# Side-chain replacements in a nanobody against a RelE/ParE family toxin

The target, a type II toxin-antitoxin system RelE/ParE family toxin from Nannocystis, presents a mostly helical site where nonpolar side chains lie among acidic and basic ones. A binder must cover the nonpolar surface without stranding the neighboring charges away from water or a partner. The binder here is a 123-residue nanobody (VHH).

Target sequence: MHKLFFTLEARADLRGARSWCRTAYPNEYPRFCQIFADAFEEIAESPLRWAPWRAPDYRRRLLPPYPYAIVYHLAADHVLIDAILHQRQDPTRRFPP

Starting nanobody: QVKLEESGGGSVQAGGSLRLSCAASGHIFGLLSSGWFRQVPGKEREGVARIRKSTGRTWYADSVRDRFTISQDNAKNTVYLQMNSLKLEDTAIYYCTLVYFDFESETGPTDVWGQGTQVTVSS

All structures and outcomes are computed, so the verdicts reflect predictions and not measured affinities. Each round modifies the incumbent, the highest-ranking design at that point. Replacements always refer to the binder, and numbering runs sequentially along each chain, not by an antibody scheme.

## Round 1: P109F

P109F in CDR3 increases predicted affinity and is carried forward. The proline has no persistent target contact, whereas the phenylalanine rests against target M1, L4, F40, E41 and A44. The ring probably helps by covering a largely nonpolar patch that proline cannot reach.

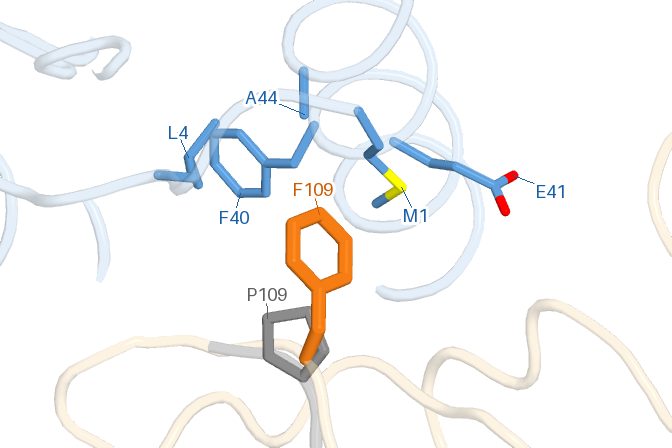
P109F with target M1, L4, F40, E41 and A44; in the close-ups, old side chains are gray, new ones orange and target residues blue. Here and below, any dashes link polar atoms that lie close in one sampled model; some don't hold up in repeat predictions, and the text doesn't count them.

## Round 2: R52S

R52S in CDR2 is predicted to weaken binding greatly and is discarded. The arginine forms salt bridges with target E41 and E45, while serine offers only a hydrogen bond to E41. The pose shifts, and binder L32, F101 and F109 lose some contacts. Binder R57 picks up target E45, but this apparently does not compensate.

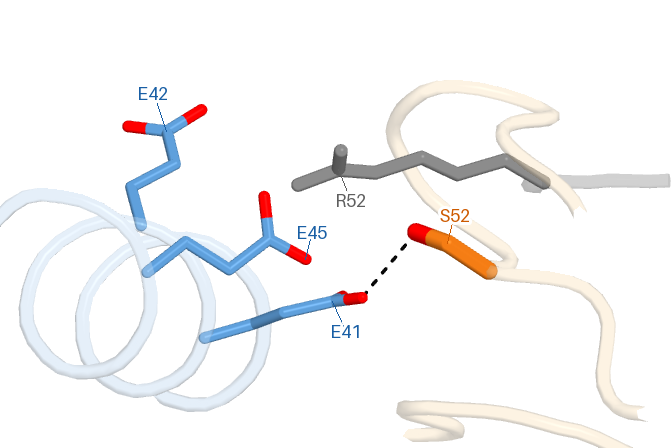
R52S with target E41, E42 and E45.

## Round 3: T107S

With T107S in CDR3, predicted affinity falls sharply, and the incumbent stays. The threonine lies against target F5, but the serine variant yields no reliable binding pose. Losing a methyl group may cost useful packing, although the contacts cannot account for so large an effect.

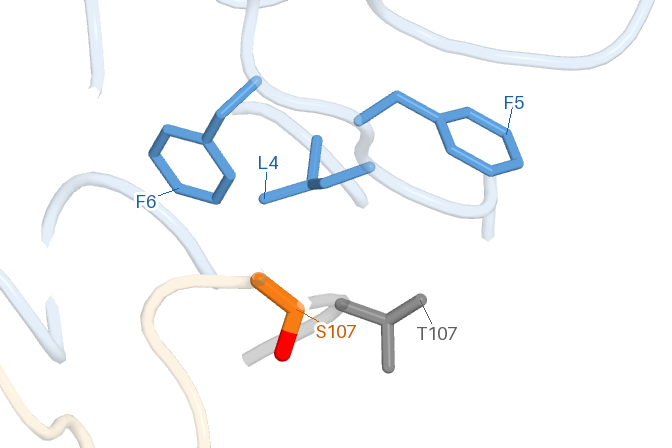
T107S with target L4, F5 and F6.

## Round 4: L31Y

L31Y in CDR1 ranks worse and is dropped. Both residues hydrogen-bond to target Q34 through their backbone, and the ring adds no contact. The contacts leave the decline unexplained.

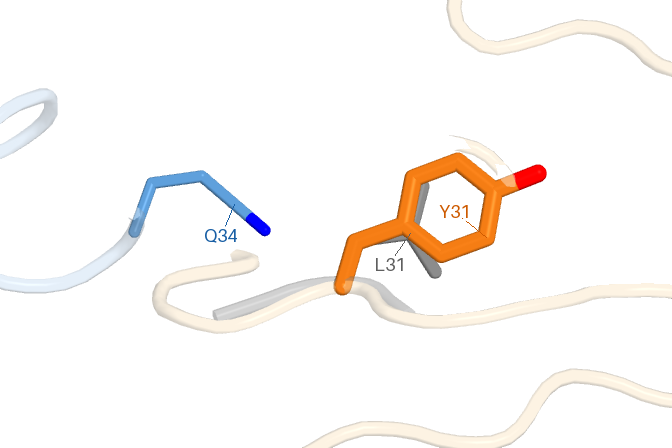
L31Y with target Q34.

## Round 5: F29Y and T107S

Combining F29Y in CDR1 with T107S gives a large predicted loss, and neither is kept. The new tyrosine meets target Y29, P30 and C33, as the phenylalanine does. Binder S107 gives up target F5 and only grazes F6, while binder F109 loses target M1 and E41. T107S is costly alone, so it could suffice to explain the result.

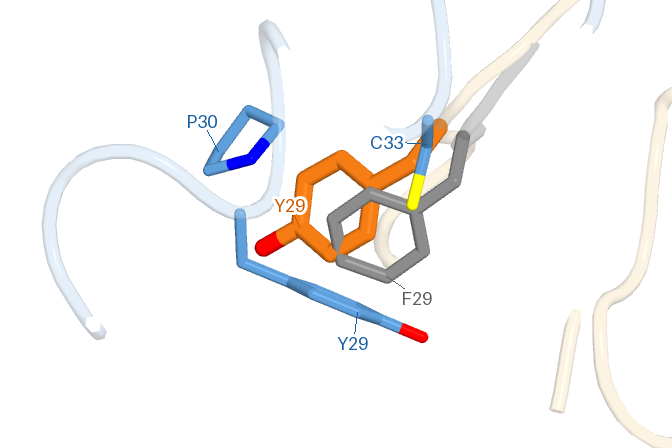
F29Y with target Y29, P30 and C33.

## Round 6: T107L

T107L is predicted to strengthen binding and joins the incumbent. Where threonine touches target F5, leucine settles against target F6 and R11. Its longer hydrocarbon side chain plausibly suits both the aromatic ring and the aliphatic stem of the arginine.

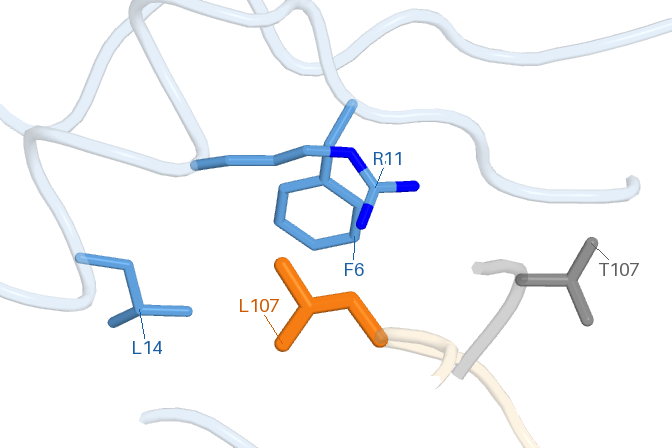
T107L with target F6, R11 and L14, the old binder overlaid on the new pose.

## Round 7: G30Y

Predicted affinity decreases steeply with G30Y in CDR1, which is not adopted. Glycine only skims target Q34 and A37, while tyrosine lies against C33 and Q34. Neighboring binder F29, however, loses target Y29, P30 and C33. In this background the ring seems to displace existing packing, a cost that new polar contacts from binder S33 and R50 do not offset.

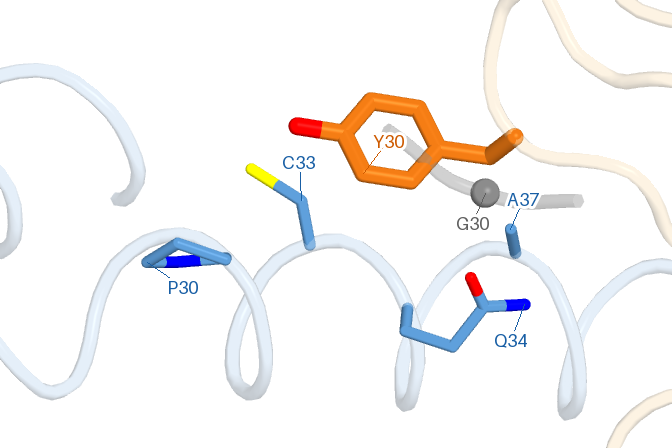
G30Y with target P30, C33, Q34 and A37.

## Round 8: V99L and Y100R

V99L and Y100R in CDR3 together bring a predicted gain, and both are retained. Neither original residue holds a lasting target contact. Binder L99 now reaches target M1 and E41, while R100 remains unengaged. Binder S33 gains hydrogen bonds to target E41, R52 switches a salt bridge from target E41 to E42, and K53 leaves target Q34. Leucine's reach is a plausible contributor, but neither replacement is tested alone.

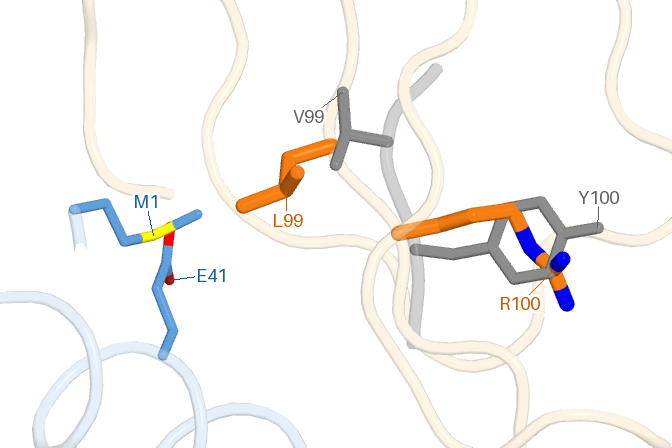
V99L and Y100R with target M1 and E41.

## Round 9: G30V, R52I and F103P

The variant carrying G30V, R52I and F103P ranks far worse and is set aside. No dependable pose emerges. Isoleucine removes the charge that pairs with target E42 and E45. Proline removes a CDR3 ring lying against target L14, R18, C33, F36 and A37, and it lacks a backbone NH for hydrogen bonding. Either change could matter, and valine's effect cannot be separated from theirs.

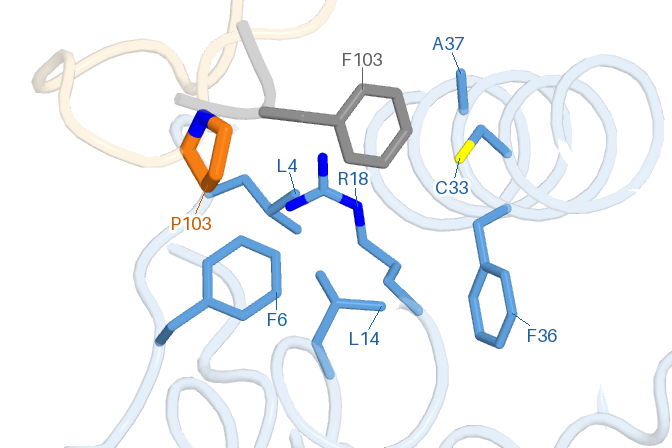
F103P with target L4, F6, L14, R18, C33, F36 and A37, the variant overlaid on the earlier design's pose.

## Round 10: S54L, F103T and E106D

Predicted affinity falls substantially with S54L, F103T and E106D, so the incumbent stands. Binder position 54 in CDR2 still touches target D38, and position 106 in CDR3 still only brushes target R11. Binder T103 keeps the backbone hydrogen bond to target R18, but its packing shrinks to C33. Binder E104 also loses its salt bridge to target R18. The missing ring is a likely cause, though it is not isolated here.

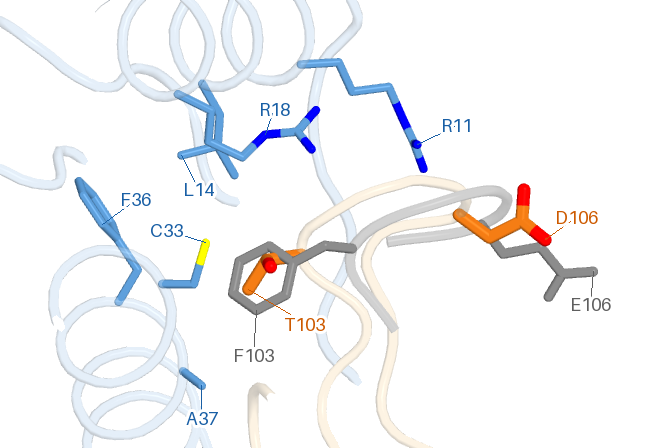
F103T and E106D with target R11, L14, R18, C33, F36 and A37.

## Round 11: G30T and L107R

G30T with L107R leaves predicted affinity about unchanged, and the pair is not taken up. Threonine adds packing against target C33 and A37, while binder F103 loses A37. Arginine trades leucine's contacts with target F6, R11 and L14 for F5, and approaches the similarly charged target K3. Gains and losses may cancel, or both replacements may simply be tolerated.

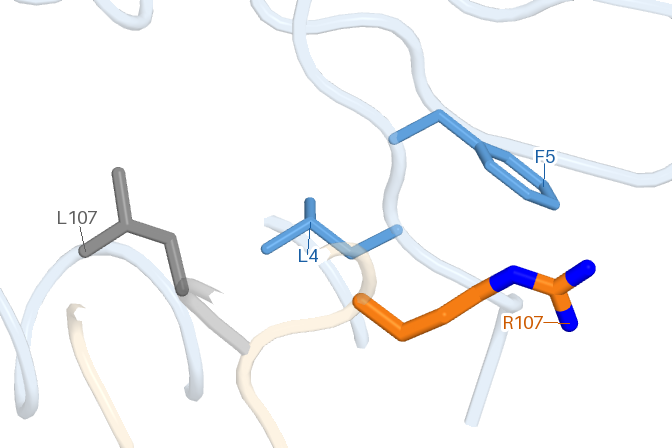
L107R with target L4 and F5, the old binder overlaid on the new pose.

## Round 12: F29Y

On its own, F29Y decreases predicted affinity and is rejected. The phenylalanine sits against target Y29, P30 and C33, whereas the tyrosine makes only glancing contact with P30. The hydroxyl may fit this patch less well, although the tyrosine does keep those contacts in round 5.

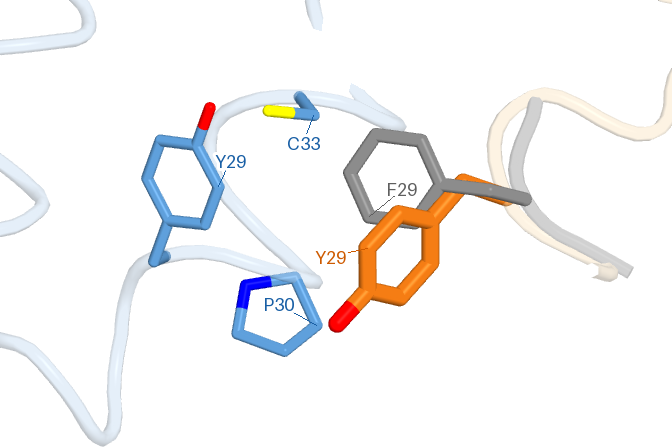
F29Y with target Y29, P30 and C33.

## Round 13: L107S

L107S produces a large predicted loss, and leucine stays. Its packing against target F6, R11 and L14 dwindles to a faint touch on F6. Binder S54 also loses target D38, and binder F103 loses target A37. Together with round 3, this suggests that serine is too small for the position.

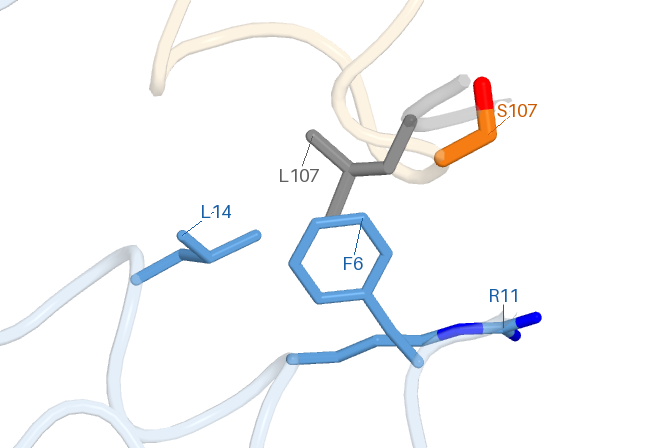
L107S with target F6, R11 and L14.

## Round 14: G30Y, T55D and D102N

Predicted affinity rises with G30Y, T55D and D102N, and all three enter the incumbent. Binder Y30 covers target P30, C33 and Q34, far more than glycine does, and binder F29 gives up only C33. Binder D55 in CDR2 brings a negative charge near target E42, and R52 loses its salt bridge there while gaining packing against E41. CDR3 position 102 makes no lasting contact before or after.

The contrast with round 7 suggests that the effect of G30Y depends on context, whether from its companions or from the replacements of round 8. No single change can be credited.

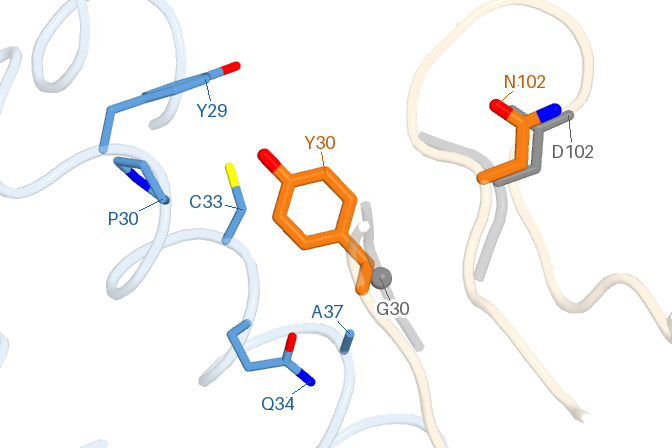
G30Y and D102N with target Y29, P30, C33, Q34 and A37.

## Round 15: S54D, L107F and F109T

S54D, L107F and F109T are jointly predicted to weaken binding severely, and none is kept. Binder D54 loses serine's hydrogen bond to target E42 and sits near the negative D38. Binder F107 preserves leucine's contacts, but T109 abandons the patch around target L4, F40 and A44. Binder S33 and R50 also lose their bonds to target E41. Repulsion and lost packing probably both contribute.

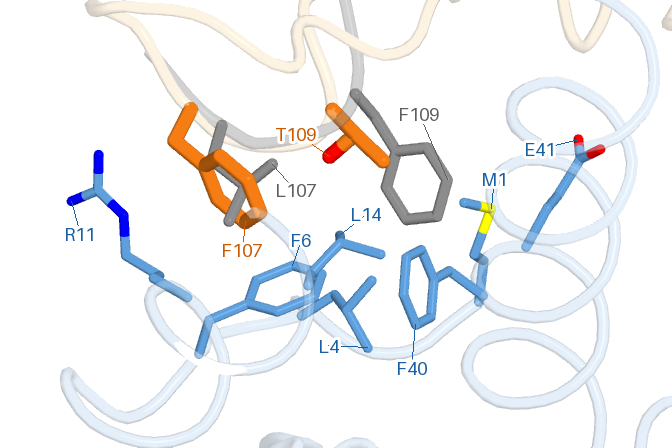
L107F and F109T with target M1, L4, F6, R11, L14, F40 and E41.

## Round 16: S54H

S54H ranks about level with the incumbent, which remains in place. Like serine, histidine touches target D38 and hydrogen-bonds to E42. Its added packing against E42 brings no evident benefit.

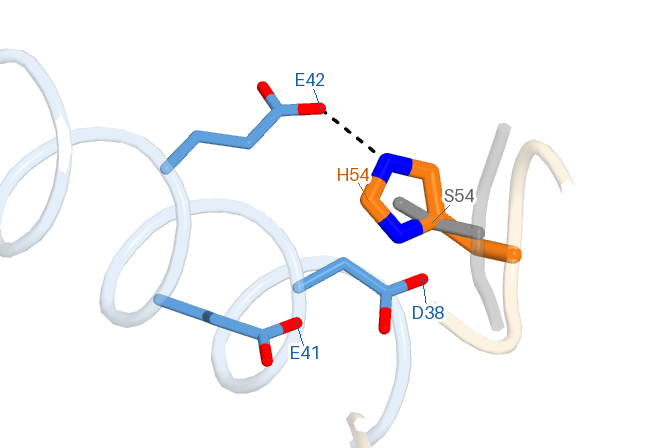
S54H with target D38, E41 and E42.

## Round 17: F103H

F103H ranks much worse and is discarded. Histidine stays against target R18 and C33 and hydrogen-bonds to the C33 backbone, but it loses L14, F36, A37 and the backbone bond to R18. Binder Y30 and L107 also shed packing. This isolated change suggests that a smaller, polar ring cannot substitute for phenylalanine in this nonpolar region.

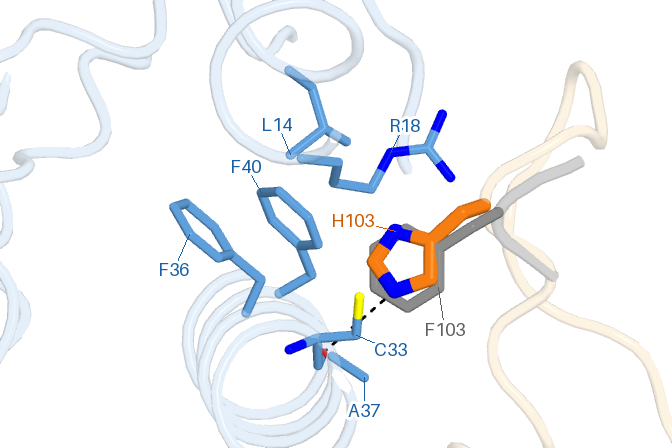
F103H with target L14, R18, C33, F36, A37 and F40.

## Round 18: L31S

L31S makes little difference to predicted affinity and is not carried forward. The backbone hydrogen bond to target Q34 persists, and binder L32 gains contact with target D38. Position 31 appears to act mainly through its backbone, although the tyrosine result shows that not every side chain is tolerated.

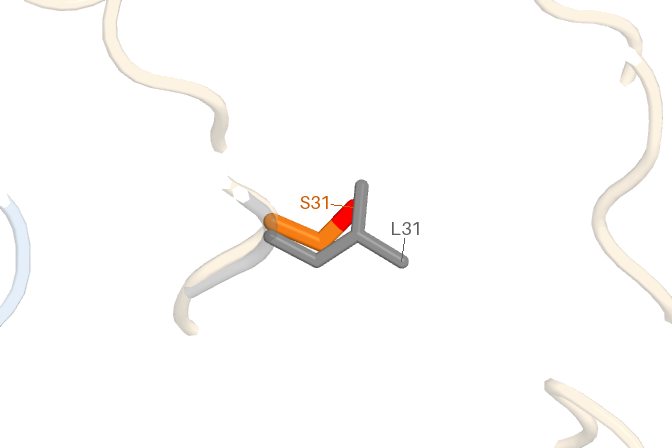
L31S, with no target residue near enough to be drawn.

## The resulting design

The best design overall is the incumbent from round 14, carrying G30Y, T55D, V99L, Y100R, D102N, T107L and P109F. It ranks far better than the starting nanobody, and its interface is predicted with confidence.

Final sequence: QVKLEESGGGSVQAGGSLRLSCAASGHIFYLLSSGWFRQVPGKEREGVARIRKSDGRTWYADSVRDRFTISQDNAKNTVYLQMNSLKLEDTAIYYCTLLRFNFESELGFTDVWGQGTQVTVSS

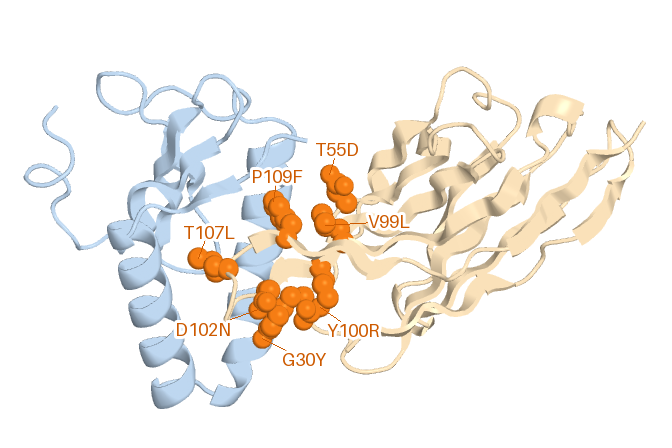
The whole final complex, with the target in pale blue, the binder in pale orange and side chains that differ from the start as orange spheres.

## What this target wants from a binder

The predictions favor a hydrophobic CDR3. Binder F103 covers target L14, C33, F36 and A37, and F109 covers target M1, L4, F40 and A44, with phenylalanine preferred at both positions. Position 107 benefits from leucine against target F6, R11 and L14. Binder F101 and L99 extend this nonpolar face, and E104 pairs with target R18, though their individual contributions are untested.

Along the acidic stretch of target D38, E41, E42 and E45, the predictions favor arginine at binder position 52, accompanied by R50 and hydrogen bonds from S33. Position 54 accepts serine or histidine as a partner for target E42. In CDR1, position 31 supplies a backbone bond to target Q34, and tyrosine at 30 is favored only in the context of other replacements.

The changes to avoid, on these predictions, are serine at binder position 52 or 107, histidine at 103, and tyrosine at 29 or 31. Threonine or proline at 103, threonine at 109, isoleucine at 52 and aspartate or leucine at 54 are also suspect, although each is tested only in combination.